# Tuning a minibinder against a bacterial oxidoreductase protein

The target is a bacterial pyruvate/ketoisovalerate oxidoreductase catalytic domain-containing protein.

Target sequence: MRYKLSSSKNAENEGEADIVAALERHEALRGMNAALKNGGALIYYNTVWQPLEVRLKGAEEVSESVISGQCQKRNIREIRVFKPDLEDVRMQNTVLLAKMDKHRLVPEVKTQHYCQAMADLLSGAALEKNLALFEAERL

Starting binder: EEEEEEDIIYRLTLFLKRGRGKVILEFSNKGGKLELKPIAEFPSEEEEDEEEKENEEAEQRLAQILLKILQFGAKEIEEKIKKNPSFFKIKN

Folding the sequences together gives this model.
């Protein structure tokens, strides 16, 4: 019963998150600045995606070194994730999950819990491929 | 407000591609009762021309997986409390 969408308040600007997970490099910087507390953990999938219009306005692409520099200043544990040559771009998310397990970002969650969550939500060949990928990448 | 009186165990925020929104997963202990509160903004991503419906579905699935793994984490903590009730009360 307590699952409610919060209204627009300043609480979101306080940087209260222990972990920020970002699906793209620019979102990693944005999320780290907007939500992640000092001393927390940042995990992100290291791809670049910006609308062409933003790039044409001369906005610079966020570099990995900018993110790493800020993580060092803020004592943030940085986990940069990337795997080339994935059959399906959606499998990037599975690689992210595998690195969360590898680095024990949520210590109370065990490997079997990641696998069970995927099994609850995927099936068939997709499940088999993603479980295999997860097992390979969490090592 | 009321969540201030409880111990936040984890707050994980997932930032989606293209600024499509975020999912805040807050796991807390409120007087020995574990509570997972998903706070979501978005995915009214339709305003993005929804040209990548496949990516939206993948992002939704990832958020659901993260929610489930935190729910498992909550169960593990509850079991620890049952076996060692002083885990949250104590000062050893």
């Amino acid at each position: 019963m307590r699952y409610k969408l919060s209204s627009s308040k300043n609480a979101e600007n306080e940087g209260e998150a222990d972990i920020v997970a970002a699906l793209e490099r620019h979102e990693a910087l944005r999320g780290m600045n907007a939500a992640l507390k000092n001393g927390g953990a940042l995990i992100y999938y290291n791809t670049v995606w910006q609308p062409l219009e933003v790039r044409l306005k001369g906005a610079e692409e966020v570099s990995e070194s900018v993110i790493s520099g800020q993580c060092q200043k803020r004592n943030i544990r940085e986990i940069r994730v990337f795997k080339p040559d994935l059959e399906d771009v959606r499998m990037q998310n599975t690689v992210l999950l595998a690195k969360m397990d590898k680095h024990r970002l949520v210590p109370e969650v065990k490997t079997q819990h990641y696998c069970q969550a995927m099994a609850d939500l995927l099936s068939g060949a997709a499940l088999e491929k993603n479980l295999a990928l997860f097992e390979a990448e969490r090592l | 407000e009321e969540e201030e009186e409880e111990d936040i165990i984890y707050r994980l925020t997932l930032f989606l591609k293209r600024g499509r929104g975020k999912v805040i997963l807050e796991f807390s202990n409120k007087g020995g009762k574990l509570e997972l509160k998903p706070i979501a903004e978005f995915p009214s991503e339709e305003e993005e021309d929804e040209e990548e419906k496949e990516n939206e579905e993948a992002e939704q699935r990832l958020a659901q997986i993260l929610l489930k793994i935190l729910q498992f984490g909550a169960k593990e903590i509850e079991e620890k409390i049952k076996k060692n009730p002083s885990f949250f009360k104590i000062k050893n």

Every structure and every shift in binding described here is a computed prediction, not a measurement.

## Trial 1: L14F+L62S

With L14F+L62S, predicted affinity falls sharply against the starting binder, which remains the baseline, the best design so far. L14 in the binder's first strand touches target A21 and L23, while L62 in its helix meets target L23, N93 and L97. The variant cannot be placed reliably. Phenylalanine may crowd the strand, or small, polar serine may leave the target's leucines uncovered.

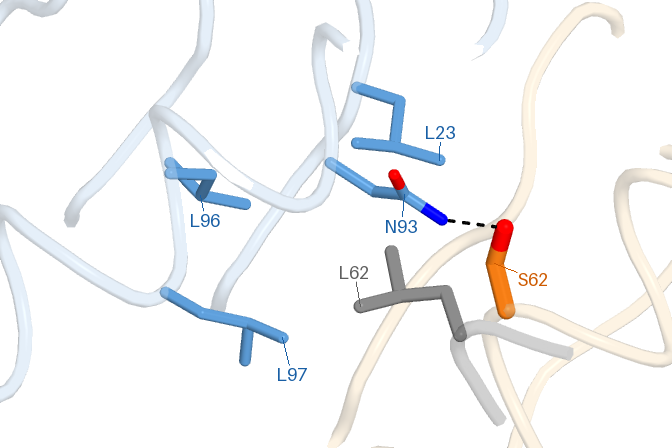
L62S, with the old side chain gray, the new one orange, and target L23, N93, L96 and L97 blue. In every panel, a dashed line is a polar contact in that particular model; only those that persist from model to model count as bonds in the text.

## Trial 2: G73M

G73M raises predicted affinity greatly and becomes the baseline. Glycine in the binder's helix only grazes target E108 and V109, whereas methionine reaches target V106 and P107. Binder I65, L66 and I69 also gain hydrophobic contacts, though Y10 loses target V106. The flexible, nonpolar side chain probably fills empty space, and it may steady the helix too.

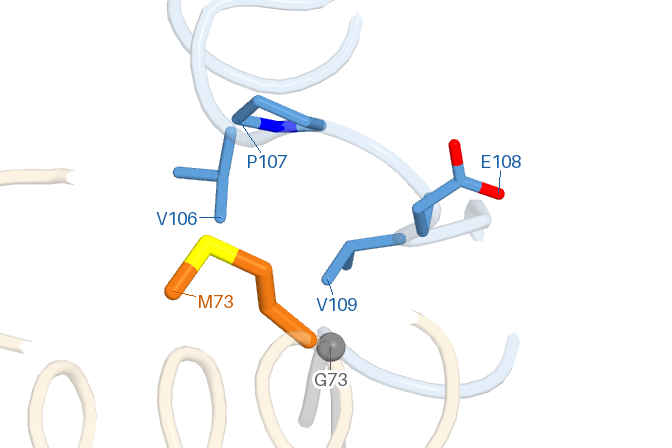
G73M beside target V106, P107, E108 and V109.

## Trial 3: R11H+A40L

R11H+A40L brings a steep fall in predicted affinity. Binder R11 makes backbone hydrogen bonds to target D18 and I19. With histidine these disappear, the residue meets target A11, and the binder shifts. Binder position 40, in the third strand, has no steady contact either way. Lost strand pairing is a likely cause, but neither change is tested alone.

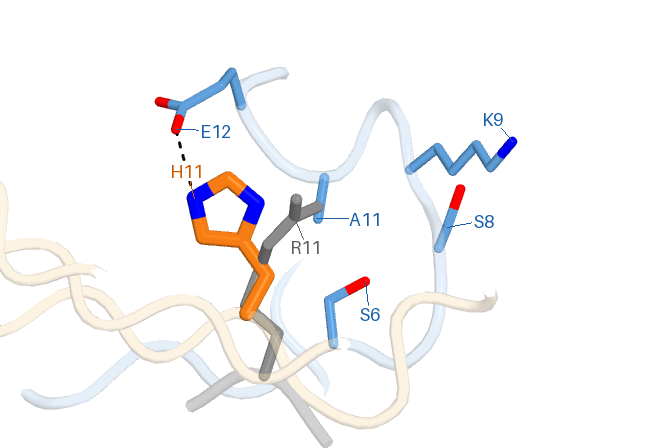
R11H near target K9, A11 and E12, with the old binder laid onto the new pose.

## Trial 4: L62T

Under L62T, predicted affinity falls. Threonine hydrogen-bonds to target N93, but gives up target L23 and L97 as the binder moves. The new bond apparently cannot repay the lost hydrophobic contact, which also fits the earlier serine result.

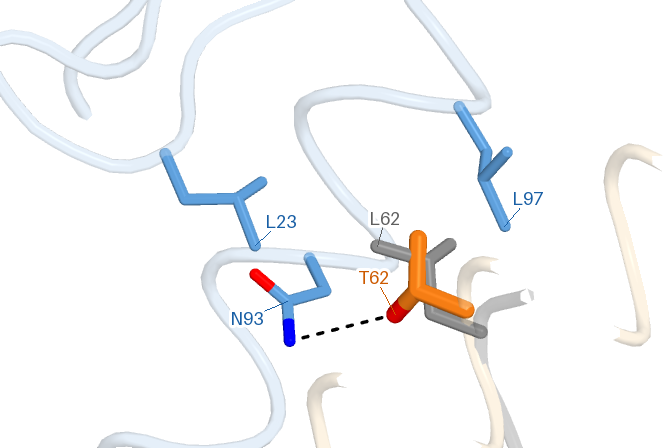
L62T with target L23, N93 and L97.

## Trial 5: T13F+M73W

T13F+M73W lowers predicted affinity. Binder F13 keeps its backbone bonds and adds target A17 and A35, while W73 spreads across target V106 through V109. Yet the binder shifts, and its helix residues I69 and L70 both lose target V106. The larger rings may gain their contacts at the expense of the helix's fit.

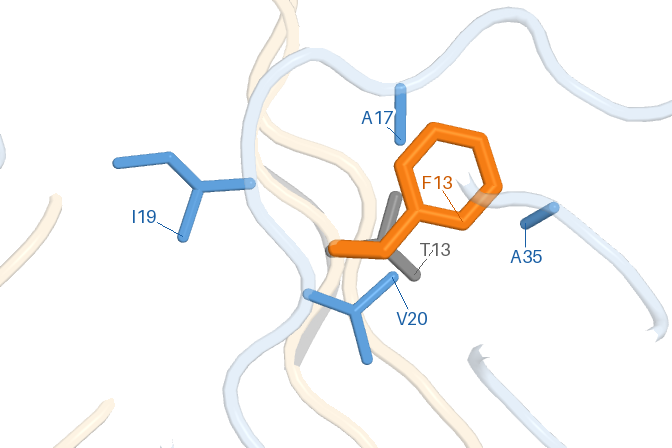
T13F among target A17, I19, V20 and A35.

## Trial 6: F15E

F15E sends predicted affinity far down. The phenylalanine, in the binder's first strand, lies against target V20, A22, G31 and A35, small residues that leave room for a flat ring. With glutamate, no dependable bound arrangement emerges, plausibly because burying a charge on this nonpolar patch is costly.

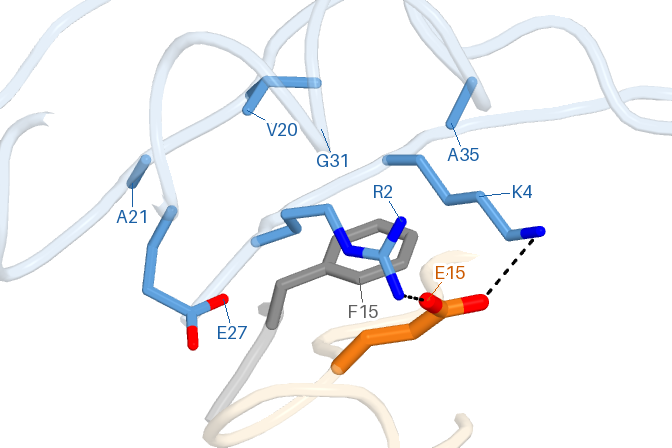
F15E facing target V20, A21, G31 and A35.

## Trial 7: F72W

F72W leaves predicted affinity about level and is not kept. From the binder's helix, phenylalanine touches target H113 and Q116, while tryptophan retains only H113. This more polar spot seems to accept either ring without rewarding extra size.

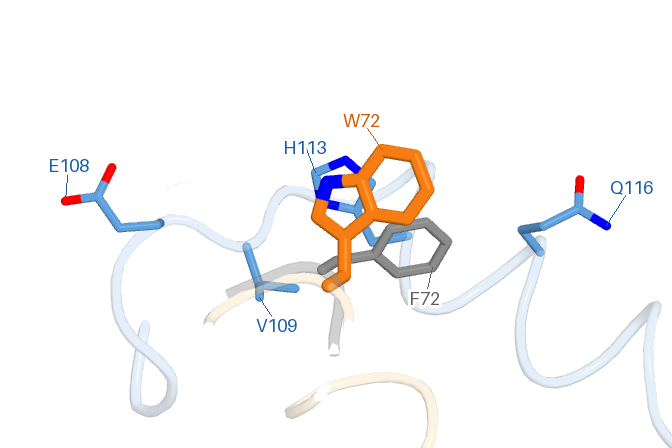
F72W near target E108, V109, H113 and Q116.

## Trial 8: G19M+E41T

After G19M+E41T, predicted affinity drops steeply. In the baseline, the backbone of loop residue G19 hydrogen-bonds to target E27, and E41 in the third strand touches target M1. The variant's placement is uncertain. Glycine may permit a loop shape that methionine resists, though the second change could matter too.

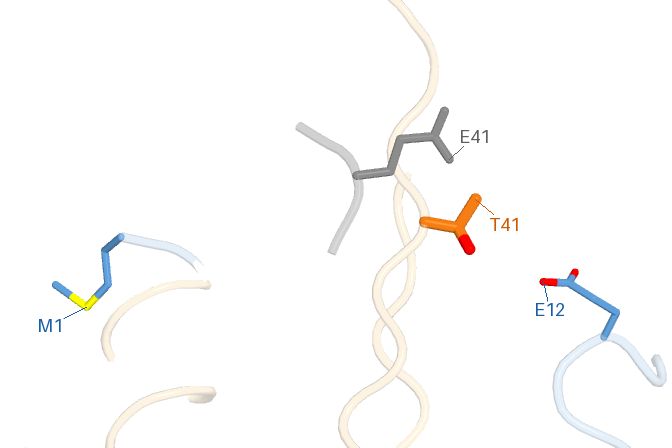
E41T with target M1 and E12.

## Trial 9: L16W

L16W cuts predicted affinity heavily. The leucine, in a binder loop, only brushes target L23 and E27, and tryptophan finds no lasting partner. The binder repositions, and its Y10 loses target D18, I19 and L105. The damage looks indirect, perhaps from a bulky ring disturbing the adjoining strand.

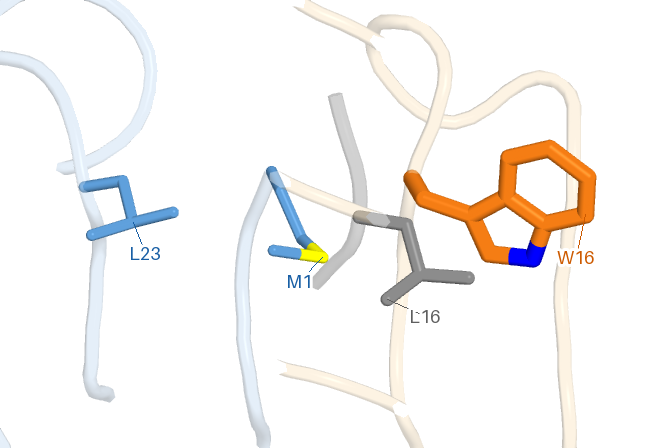
L16W with target M1 and L23.

## Trial 10: L16I+M73L

For L16I+M73L, the fall in predicted affinity is large. Binder I16 makes no steady contact, and L73 meets target E108 and V109 instead of V106 and P107. The binder shifts, and its Y10 loses the same partners as with L16W. Position 16 may be sensitive to shape as well as size, but the loss of methionine could also contribute.

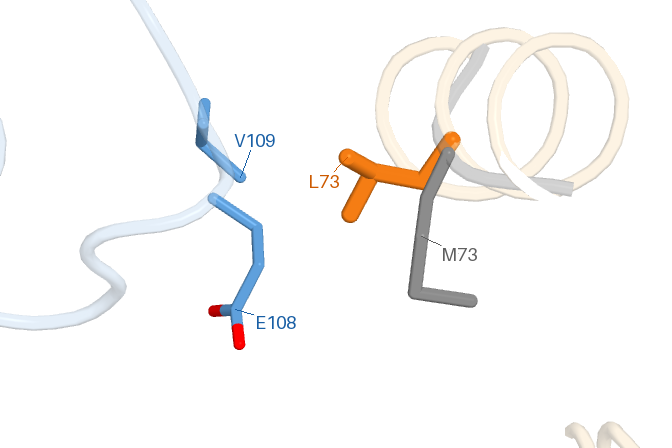
M73L beside target E108 and V109, with the old binder laid onto the new pose.

## Trial 11: E41D+L66R

E41D+L66R makes predicted affinity plunge, leaving no trustworthy pose. In the baseline, helix residue L66 rests against target L97 and M100, a greasy surface that probably suits charged arginine poorly. Shortening binder E41, which touches target M1, may add to the loss.

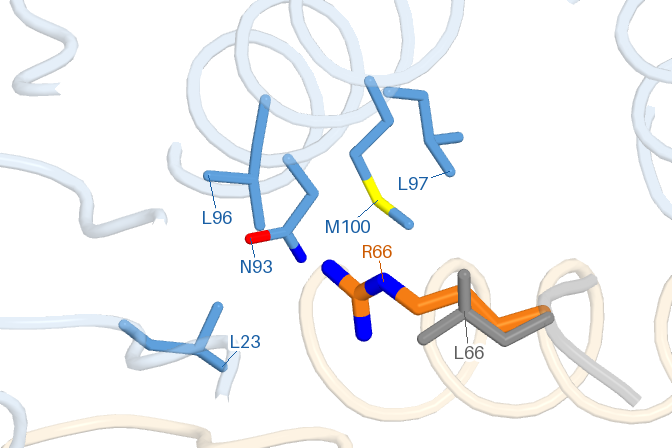
L66R near target L96, L97 and M100, with the variant laid onto the earlier design's pose.

## Trial 12: F15L+G19Q

With F15L+G19Q, predicted affinity ends far below the baseline. The binder loses both the ring covering target V20 and A35 and the glycine bonded to target E27. Either could matter, and without a reliable structure their effects cannot be separated.

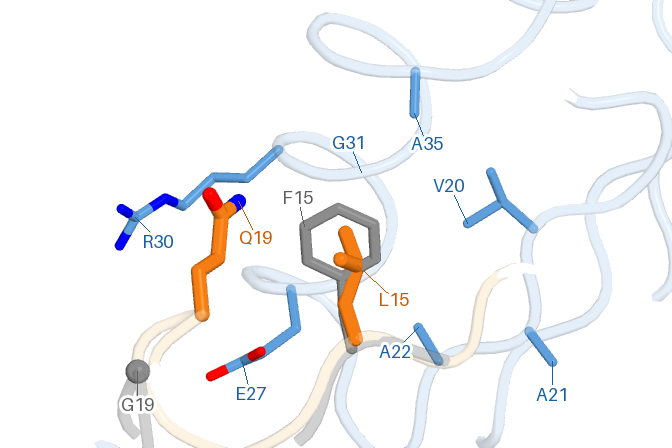
F15L+G19Q with target V20, A22, E27, G31 and A35.

## Trial 13: F15L+K80F

F15L+K80F reduces predicted affinity severely. In a shifted pose, binder L15 keeps its backbone bonds but no longer reaches target V20 or A35. In the helix, replacing K80 removes a salt bridge to target E108, and phenylalanine touches target R2 instead. Both F15L variants fare badly, suggesting that leucine cannot replace the ring, although neither isolates it.

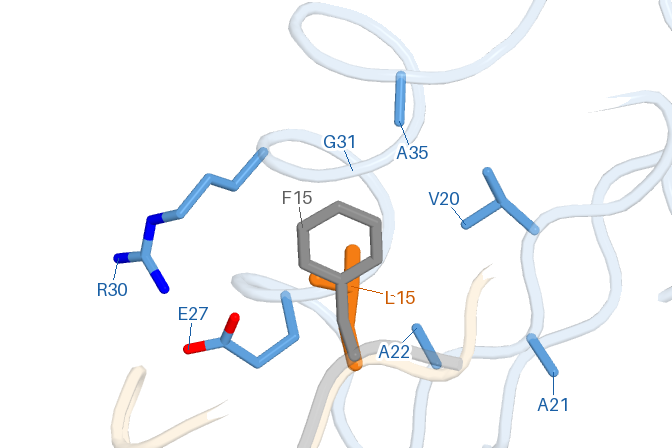
F15L against target V20, A22, E27, G31 and A35.

## Trial 14: L12M

L12M barely moves predicted affinity, so the baseline stands. This binder strand residue trades target I19 for M100 as the pose adjusts, and binder I9 and F88 pick up target L5. One set of hydrophobic contacts seems about as good as the other.

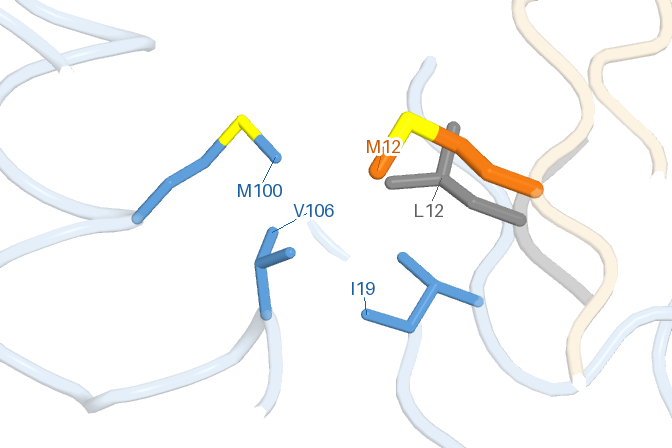
L12M among target I19, M100 and V106.

## Trial 15: R61Q+L62Q

R61Q+L62Q produces a deep drop in predicted affinity, with no convincing placement. Binder R61 touches target L122 but sits near the like charge of target R90. Any relief from that repulsion is apparently outweighed. A polar residue again replaces binder L62, making lost contact with target L23 and L97 a plausible cause.

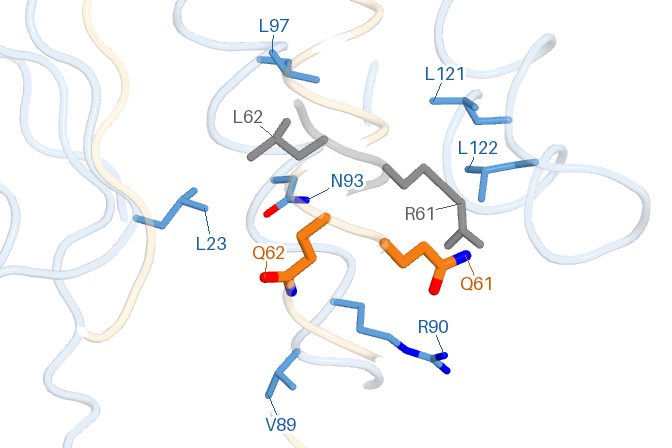
R61Q+L62Q with target L23, R90, N93, L97 and L122.

## Trial 16: N92K

With N92K, predicted affinity is essentially unchanged, and the change is dropped. The binder's last residue has no steady contact with the target in either form, so the added charge presumably has little to act on.

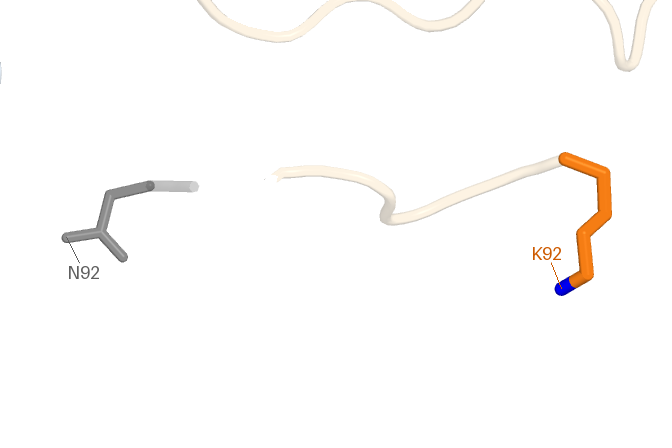
N92K, with the old binder laid onto the new pose and no target residue close enough to draw.

## Trial 17: K17R+E59D

K17R+E59D lifts predicted affinity and becomes the baseline. In the binder's loop, lysine touches target L23 and hydrogen-bonds to target Q92. Arginine keeps target L23, adds E24 and V89, and bonds instead to target N93 and the V89 backbone. In the binder's helix, the shorter D59 mostly withdraws from target L23, while A58 gains a backbone hydrogen bond to target N93. Arginine's broad tip offers several hydrogen-bond donors, and aspartate may make room for it, but the credit belongs to the pair.

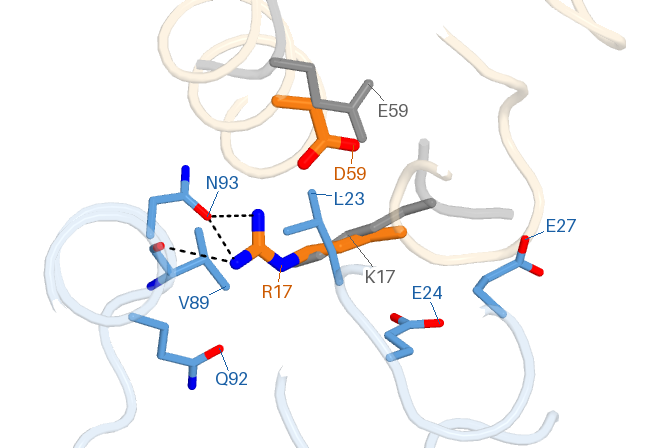
K17R+E59D with target L23, E24, V89, Q92 and N93.

## The final design

The best design carries K17R+E59D+G73M. Its predicted affinity is far above the starting binder's, and its interface is modelled with confidence.

Final binder: EEEEEEDIIYRLTLFLRRGRGKVILEFSNKGGKLELKPIAEFPSEEEEDEEEKENEEADQRLAQILLKILQFMAKEIEEKIKKNPSFFKIKN

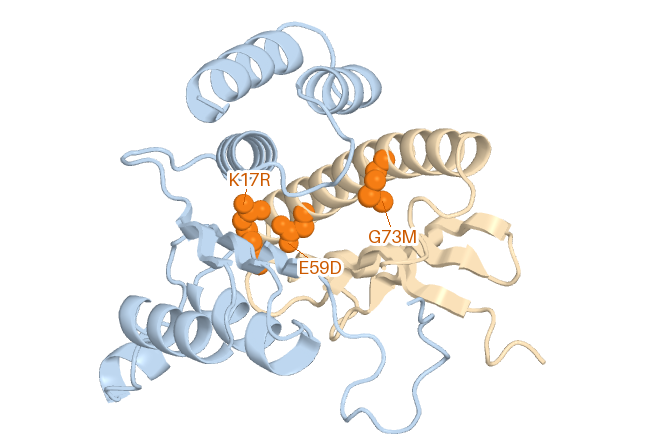
The final complex, with the target pale blue, the binder pale orange and the changed side chains as orange spheres.

## What this target wants

The predictions favor a binder strand whose backbone, at positions 11, 13 and 15, pairs with the target from D18 to L23. Aromatic F15 covers the target's small nonpolar residues. In the following binder loop, they favor keeping L16 and G19, with R17, accompanied by helix residue D59, reaching target V89 and N93.

Along the binder's helix, they favor a hydrophobic face of L62, I65, L66 and I69, extended by a flexible methionine at 73 against target V106 and P107. Binder K68 and K80 add salt bridges to target D120 and E108.

They argue against polar or charged side chains at binder positions 15 and 62, and probably 66. Extra bulk is no shortcut either: no variant introducing phenylalanine or tryptophan raises predicted affinity.